# Fitting a helical minibinder to a YozE family protein

A surface that mixes oily and charged groups poses a double problem: a partner must cover the hydrocarbon without stranding polar atoms away from water. The site studied here, on a YozE family protein from Bacillota, had this character, with nonpolar helical faces bordered by polar loops. The binder was an 85-residue helical miniprotein. All structures and binding effects described here were predicted by computation, and none was measured.

Target sequence, possibly one domain of the protein: MKFIIWLKHIKEINRPVGDLAYDILRDRNFPNSNNYADMSSYLERKLDRNQFKMFEKLYELYKSDIN

Starting binder: SPEQRELLMAASRPVIRAYVSGNLEELDQLLAAAEAIAAGEDVDEEALPGVPPEERREFLRLMRQLSPESRQRMVDFVRRVRAQA

In silico complex, binder last:
Amino acid sequence: MKFIIWLKHIKEINRPVGDLAYDILRDRNFPNSNNYADMSSYLERKLDRNQFKMFEKLYELYKSDIN
Amino acid sequence: SPEQRELLMAASRPVIRAYVSGNLEELDQLLAAAEAIAAGEDVDEEALPGVPPEERREFLRLMRQLSPESRQRMVDFVRRVRAQA
């Protein structure tokens, strides 16, 4: 499962996590490769430090996914 | 069961929020509640004072609808999340 598809299932999470999920999902320039290096490099340029740390934690959970 | 999978995903939301927000008190309370429900105990909202009231109610409601197998999967998930925190 691609990260952005997984993110659609959890976008209902309360703020601030839900806000980040929606921002990524509506970003037309977000990398389509499902490659961590591409996604992290892109978001590192777009997100502030706290938001980027949130992304890193979300990605860790995506890799260890409950499904 | 597709129904159990949807319940698991919904029940995981407060756990994901607590972890990403760095709130260890909430994670510990969610884990203890999940463990108790999996052990067959009744858990009151007052066991989760660090968790927002709406999230406590929804988490407990969803956990009660999970099968014994799904309850153990939730416990295992929250244990892994807590270990990463």

In the starting model, the binder's first helix lay against target Ile10, Ile13, Val17, Met54, Leu58 and Leu61, while its fourth helix covered target Ile66. Each mutant was made from the best design so far, the current lead, and compared with it.

## Arg17Val and Gln84Lys

Computed binding went up sharply with Arg17Val and Gln84Lys. Binder Arg17 had rested on target Ile13 alone, whereas valine also reached target Arg15 and Val17. Binder Glu26 gained a salt bridge to Arg15, while Lys84 only grazed target Glu60. Removing a positive charge beside Arg15 may have helped, although the two edits were not separated. This mutant became the current lead.

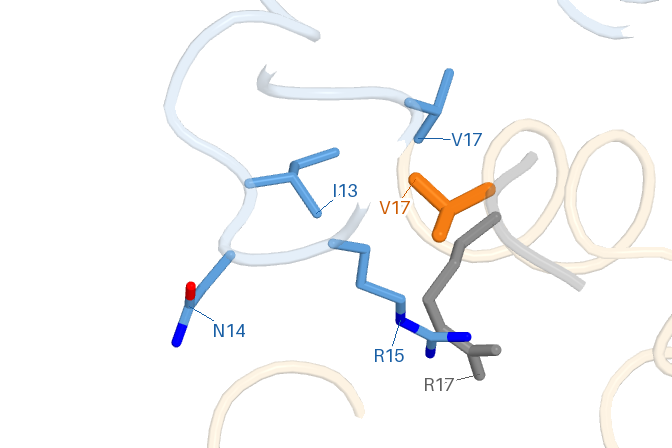
Arg17Val beside target Ile13, Asn14, Arg15 and Val17, with the old side chain gray, the new one orange and target residues blue. The close-ups each come from a single predicted structure, whose polar contacts are dashed; some don't hold up in repeat predictions, and the text doesn't count them.

## Arg5Thr, Arg13Ser and Val17Ser

Together, Arg5Thr, Arg13Ser and Val17Ser were expected to hurt badly. Binder Ser17 hydrogen-bonded to target Arg15 but lost touch with target Val17. Binder Ser13 kept the arginine's contacts, and position 5 gave up only a faint one. Reduced nonpolar cover was a plausible cause, and the lead stood.

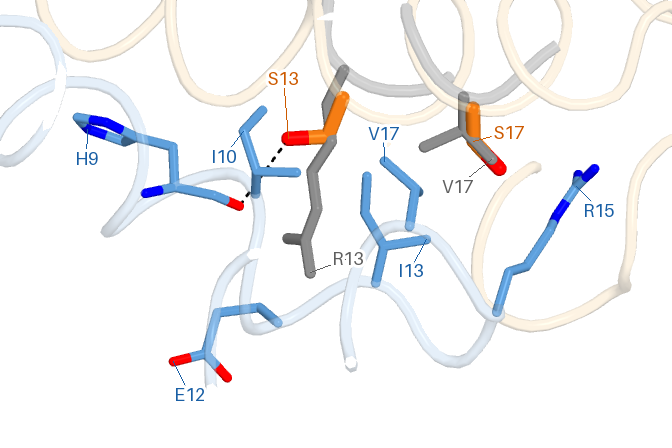
Val17Ser and Arg13Ser near target His9, Ile13, Arg15 and Val17.

## Tyr19Phe and Ser21Ala

Predicted binding was greatly reduced by Tyr19Phe with Ser21Ala. Binder Phe19 still lay against target Lys57 and Leu61 but, lacking a hydroxyl, could not hydrogen-bond to target Glu60. Binder position 21 lost a marginal contact with target Arg15. The missing hydrogen bond was the more obvious suspect, though neither edit was tested alone.

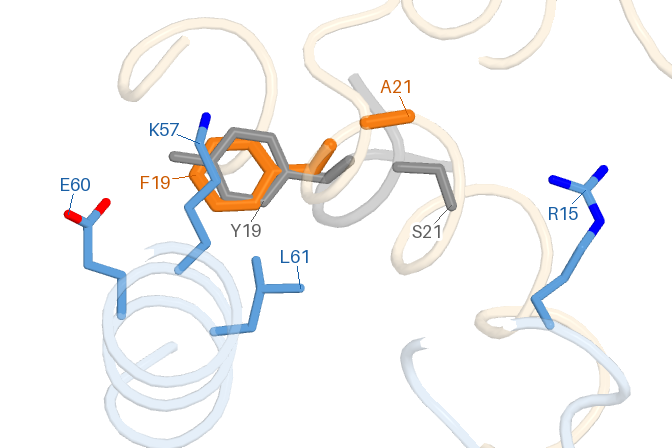
Tyr19Phe and Ser21Ala with target Arg15, Lys57, Glu60 and Leu61.

## Leu7Asn and Met74Val

The pair Leu7Asn and Met74Val was predicted to be tolerated, with no clear gain. Neither original residue held a steady contact in the lead. Binder Val74 brushed target Ile66, and binder Arg73 gained a hydrogen bond to that residue's backbone. The edits were not kept.

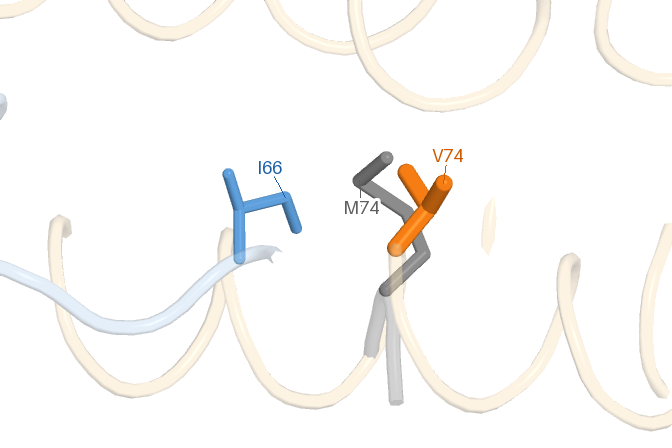
Met74Val next to target Ile66.

## Asp44Gly

Asp44Gly left predicted binding essentially unchanged. This position lay in a binder loop away from the target, which probably explained why losing its charge mattered so little. The lead was retained.

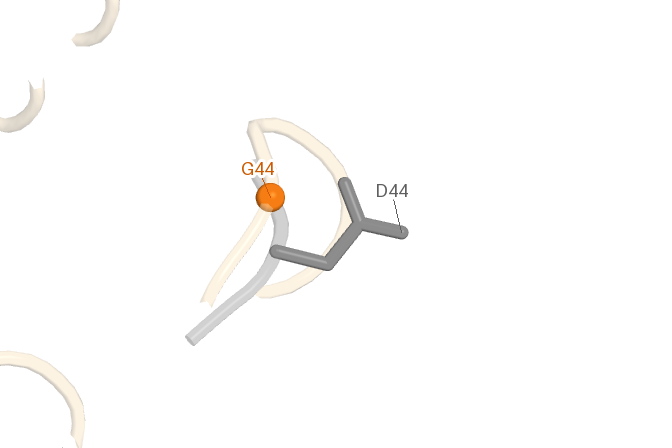
Asp44Gly, with no target residue close enough to be drawn.

## Arg13Leu, Leu62Ala and Ser70Asn

The combination of Arg13Leu, Leu62Ala and Ser70Asn was predicted to be advantageous. Binder Leu13 exchanged arginine's hydrogen bond to the backbone of target His9 for packing against that residue, and stayed on target Ile13. Elsewhere, binder Glu54 bonded to target Asn14 and binder Met74 settled on target Ile66. Positions 62 and 70 made no steady contact, so leucine was the likeliest contributor, though indirect effects remained possible. All three edits entered the current lead.

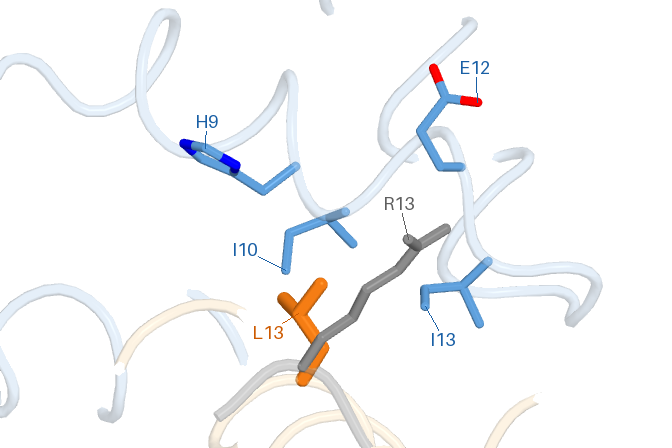
Arg13Leu among target His9, Ile10, Glu12 and Ile13.

## Glu54Ser, Glu55Leu and Phe77Gln

Computed binding went down with Glu54Ser, Glu55Leu and Phe77Gln. The binder's third helix lost a hydrogen bond to target Asn14 and a salt bridge to target Arg15, and binder Glu26 also let go of Arg15. On the fourth helix, Gln77 stayed against target Ile66 and bonded to the backbone of target Asp65, apparently too little compensation.

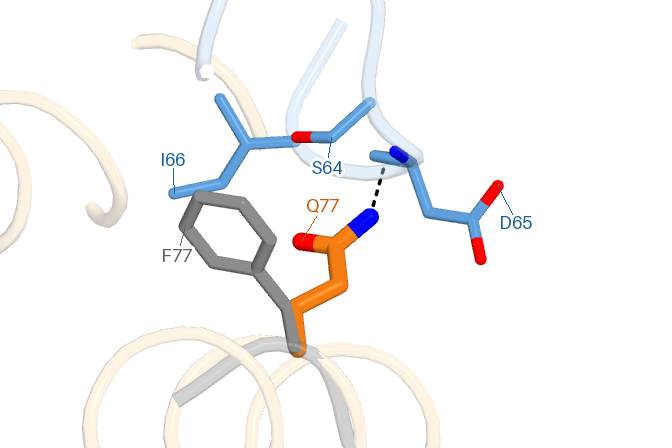
Phe77Gln beside target Ser64, Asp65 and Ile66.

## Ile16Met

Ile16Met alone was expected to hurt. Methionine touched target Trp6 and Leu61 just as isoleucine had, and only the distant contact of binder Met74 with target Ile66 disappeared. The contacts explained little, although a flexible chain may pay more to hold still than a branched one.

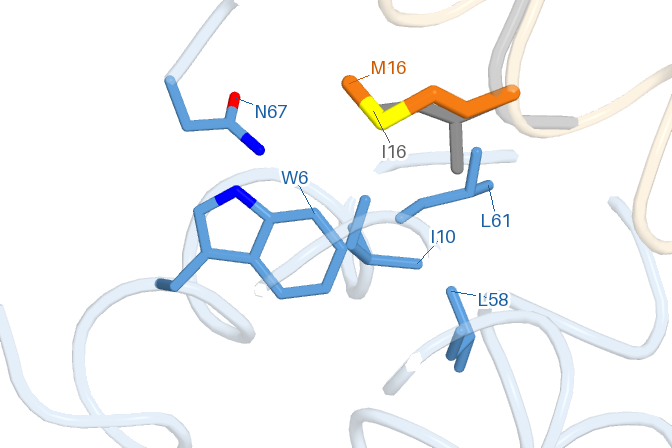
Ile16Met among target Trp6, Ile10, Leu58 and Leu61.

## Ser12Phe, Val17Lys and Ser21Trp

Ser12Phe, Val17Lys and Ser21Trp were predicted to be severely damaging. The mutant could not be placed reliably on the target, so its contacts were unknown. All three edits enlarged side chains on the binder's first helix, and one put a positive charge near target Arg15. Crowding or repulsion could have been responsible.

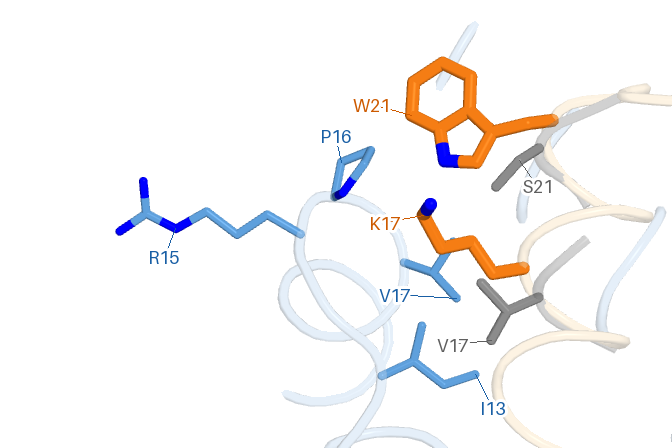
Val17Lys and Ser21Trp with target Ile13, Arg15, Pro16 and Val17.

## Leu13Tyr, Ile16Leu and Glu54Asp

Predicted binding was reduced by Leu13Tyr, Ile16Leu and Glu54Asp. Binder Tyr13 shifted from target His9 to Ile10, and binder Leu16 added contacts with target Val17 and Leu58. However, the shorter Asp54 lost the hydrogen bond to target Asn14, and a salt bridge from binder Lys84 to target Glu60 vanished. Touching more nonpolar residues did not guarantee a better design.

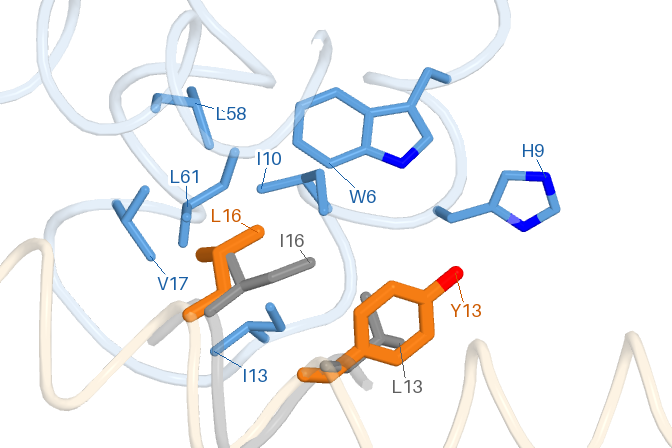
Ile16Leu and Leu13Tyr near target Trp6, His9, Ile10, Val17, Leu58 and Leu61.

## Val17Leu and Arg73Thr

With Val17Leu and Arg73Thr, computed binding went down steeply. Binder Leu17 kept target Ile13 and Arg15 but no longer met target Val17, and binder Glu54 lost its bond to target Asn14. Binder position 73 had only skimmed the target before and did so less afterward. Leucine may have been too bulky, though the threonine could have shared the blame.

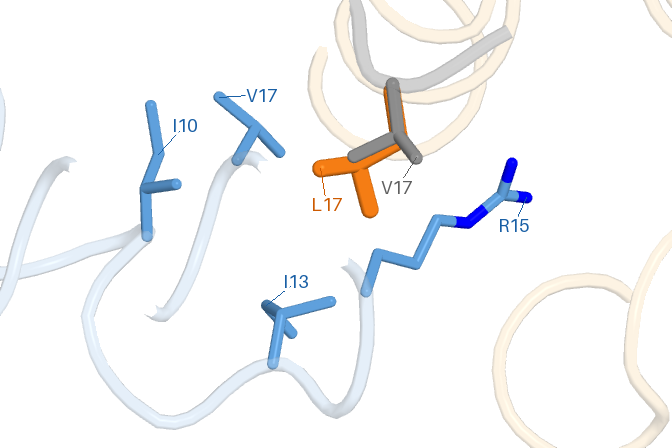
Val17Leu against target Ile10, Ile13, Arg15 and Val17.

## Tyr19Leu

By itself, Tyr19Leu was predicted to be highly damaging. Binder Leu19 retained target Leu61 but lost both the packing on target Lys57 and the hydrogen bond to target Glu60. Tyrosine seemed suited to this border because its ring could lie along lysine's hydrocarbon stem while its hydroxyl reached the carboxylate.

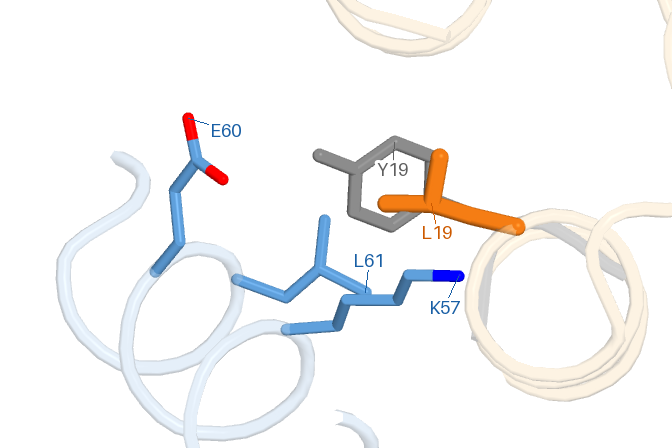
Tyr19Leu with target Lys57, Glu60 and Leu61.

## Leu13Gln and Tyr19Ile

Leu13Gln with Tyr19Ile greatly reduced predicted binding. Binder Gln13 bonded to the backbone of target His9 but left target Ile13. Binder Ile19 made only glancing contact with target Lys57 and Leu61 and had no bond to Glu60. The result fitted the earlier tyrosine replacements, although the glutamine may have added to the cost.

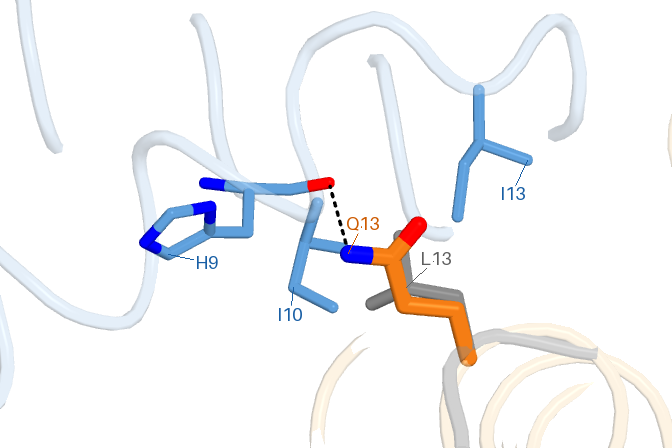
Leu13Gln near target His9, Ile10 and Ile13.

## Val17Glu

Computed binding went down with Val17Glu. Yet binder Glu17 kept all of valine's partners and added a salt bridge to target Arg15. Stripping water from a carboxylate beside target Ile13 and Val17 may have cost more than the ion pair returned, especially with other binder glutamates already engaging Arg15.

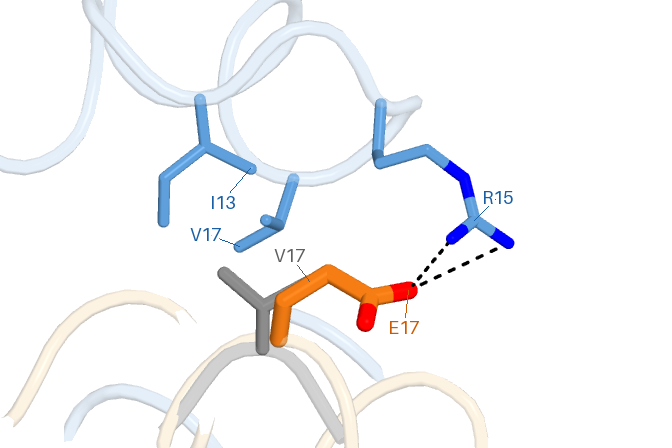
Val17Glu beside target Ile13, Arg15 and Val17.

## Val17Ala

Predicted binding was improved by Val17Ala. Binder Ala17 still touched target Ile13 and Arg15, though no longer target Val17, so that contact was evidently dispensable. Binder Tyr19 gained a backbone hydrogen bond with target Lys57, and binder Phe77 and Val81 met target Ser64 and Leu61, respectively, while the Lys84 salt bridge was lost. A lone methyl group, which also favors helix formation, may have let the binder seat more closely. This mutant became the current lead.

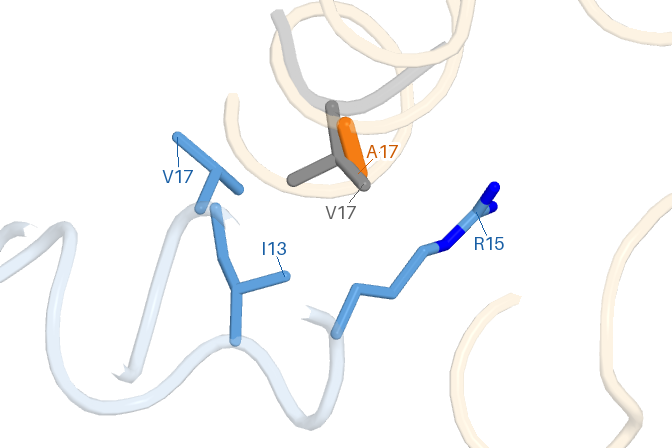
Val17Ala beside target Ile13, Arg15 and Val17.

## Ile16Gln, Glu54Ile and Arg80Lys

The edits Ile16Gln, Glu54Ile and Arg80Lys were expected to hurt greatly. Binder Gln16 brought a polar amide against target Trp6 and Leu61 and lost target Ile10. Binder Ile54 could not hydrogen-bond to target Asn14, and Lys80 failed to keep arginine's salt bridge to target Asp65. Any of these changes could have contributed.

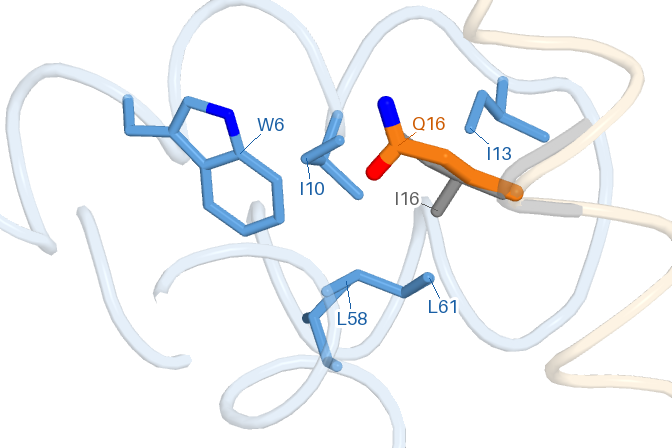
Ile16Gln among target Trp6, Ile10, Ile13, Leu58 and Leu61.

## Glu26His

Glu26His was predicted to be damaging. On the binder's second helix, a salt bridge to target Arg15 became a hydrogen bond, and binder Phe77 also slipped off target Ser64. A largely neutral imidazole was presumably a poorer partner for arginine than a carboxylate.

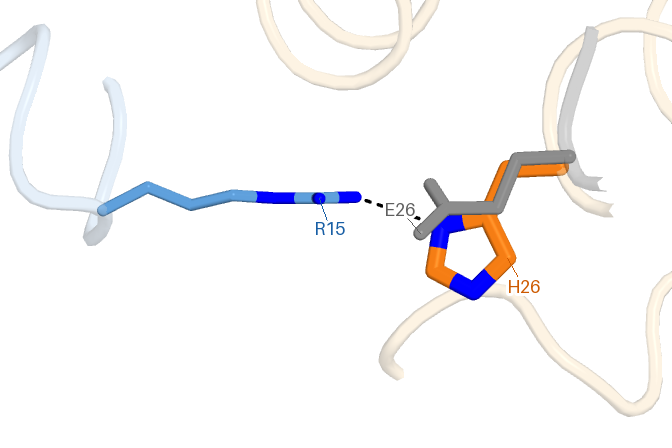
Glu26His facing target Arg15.

## Leu13His and Ile16Val

Predicted binding was reduced when Leu13His accompanied Ile16Val. Binder His13 traded packing on target His9 for a bond to its backbone. The shorter Val16 picked up target Ile13 but lost target Trp6, as did binder Met9. Uncovering the tryptophan was one plausible cause.

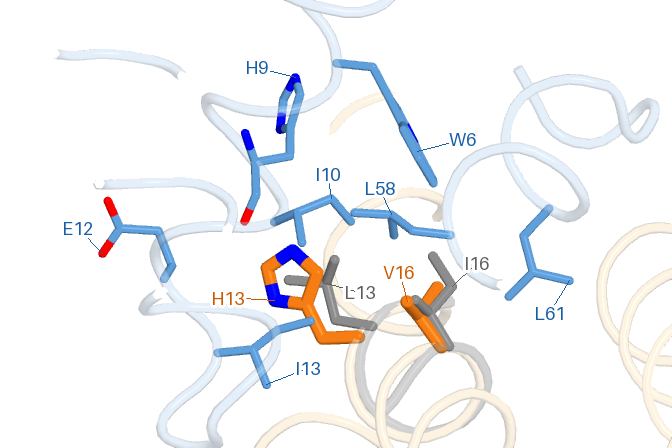
Ile16Val and Leu13His near target Trp6, His9, Ile10, Ile13 and Leu61.

## Leu13Ile, Glu55Ala and Phe77Gln

Computed binding went down with Leu13Ile, Glu55Ala and Phe77Gln. Binder Ile13 kept leucine's partners, but Ala55 gave up the salt bridge to target Arg15. Binder Gln77 again bonded to the backbone of target Asp65, while binder Met74 lost target Ile66. Both mutants that removed binder Glu55 also removed Phe77, so their roles remained entangled.

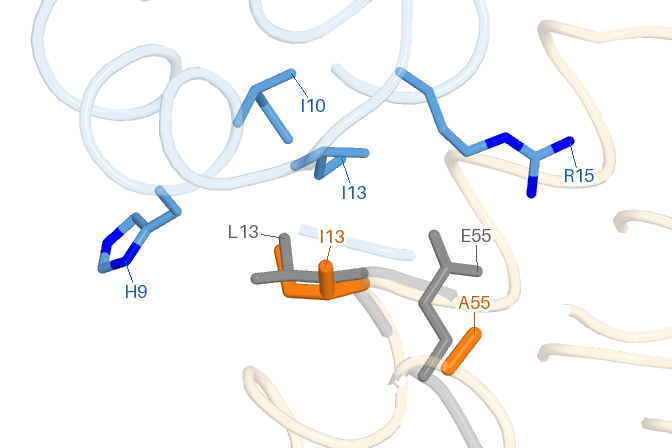
Leu13Ile and Glu55Ala with target His9, Ile10, Ile13 and Arg15.

## The resulting design

The best design was the lead produced by Val17Ala. It differed from the start by Arg13Leu, Arg17Ala, Leu62Ala, Ser70Asn and Gln84Lys. Its predicted binding was greatly improved over the start, and its interface was modelled with confidence.

Final binder: SPEQRELLMAASLPVIAAYVSGNLEELDQLLAAAEAIAAGEDVDEEALPGVPPEERREFLRAMRQLSPENRQRMVDFVRRVRAKA

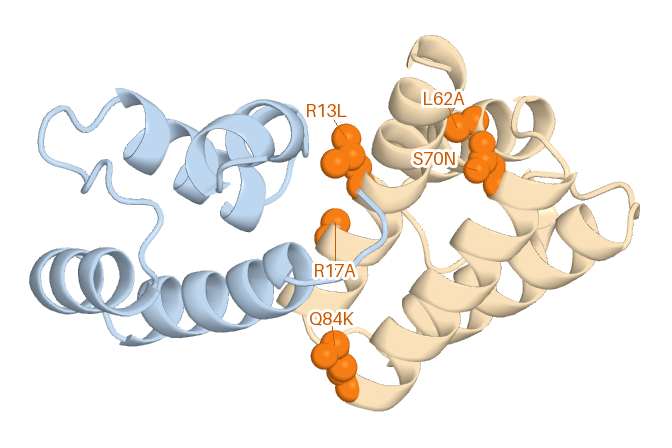
The final complex, with the target pale blue, the binder pale orange and side chains that differ from the start as orange spheres.

## What this target wants from a binder

The predictions favored a first helix with closely fitted nonpolar side chains. Binder Ile16 covered target Trp6, Ile10 and Leu61, and even methionine served less well there. Leucine at binder position 13 suited target His9 and Ile13, though its alternatives were only tried alongside other edits. Position 17 did best when small and nonpolar, with alanine ahead of valine. Binder Met9, Val20, Met74, Phe77 and Val81 completed the modelled packing, without single edits to establish their worth.

At the polar border, the predictions favored binder Tyr19, with its ring on target Lys57 and Leu61 and its hydroxyl on Glu60, and binder Glu26 opposite target Arg15. Less direct evidence supported keeping binder Glu54 for target Asn14, Glu55 for Arg15 and Arg80 for Asp65.

The changes to avoid, on these predictions, were replacing binder Tyr19, putting bulk or charge at position 17, and removing the carboxylates around target Arg15. A new hydrogen bond or salt bridge was no assurance of better computed binding when it displaced a well-fitted nonpolar group.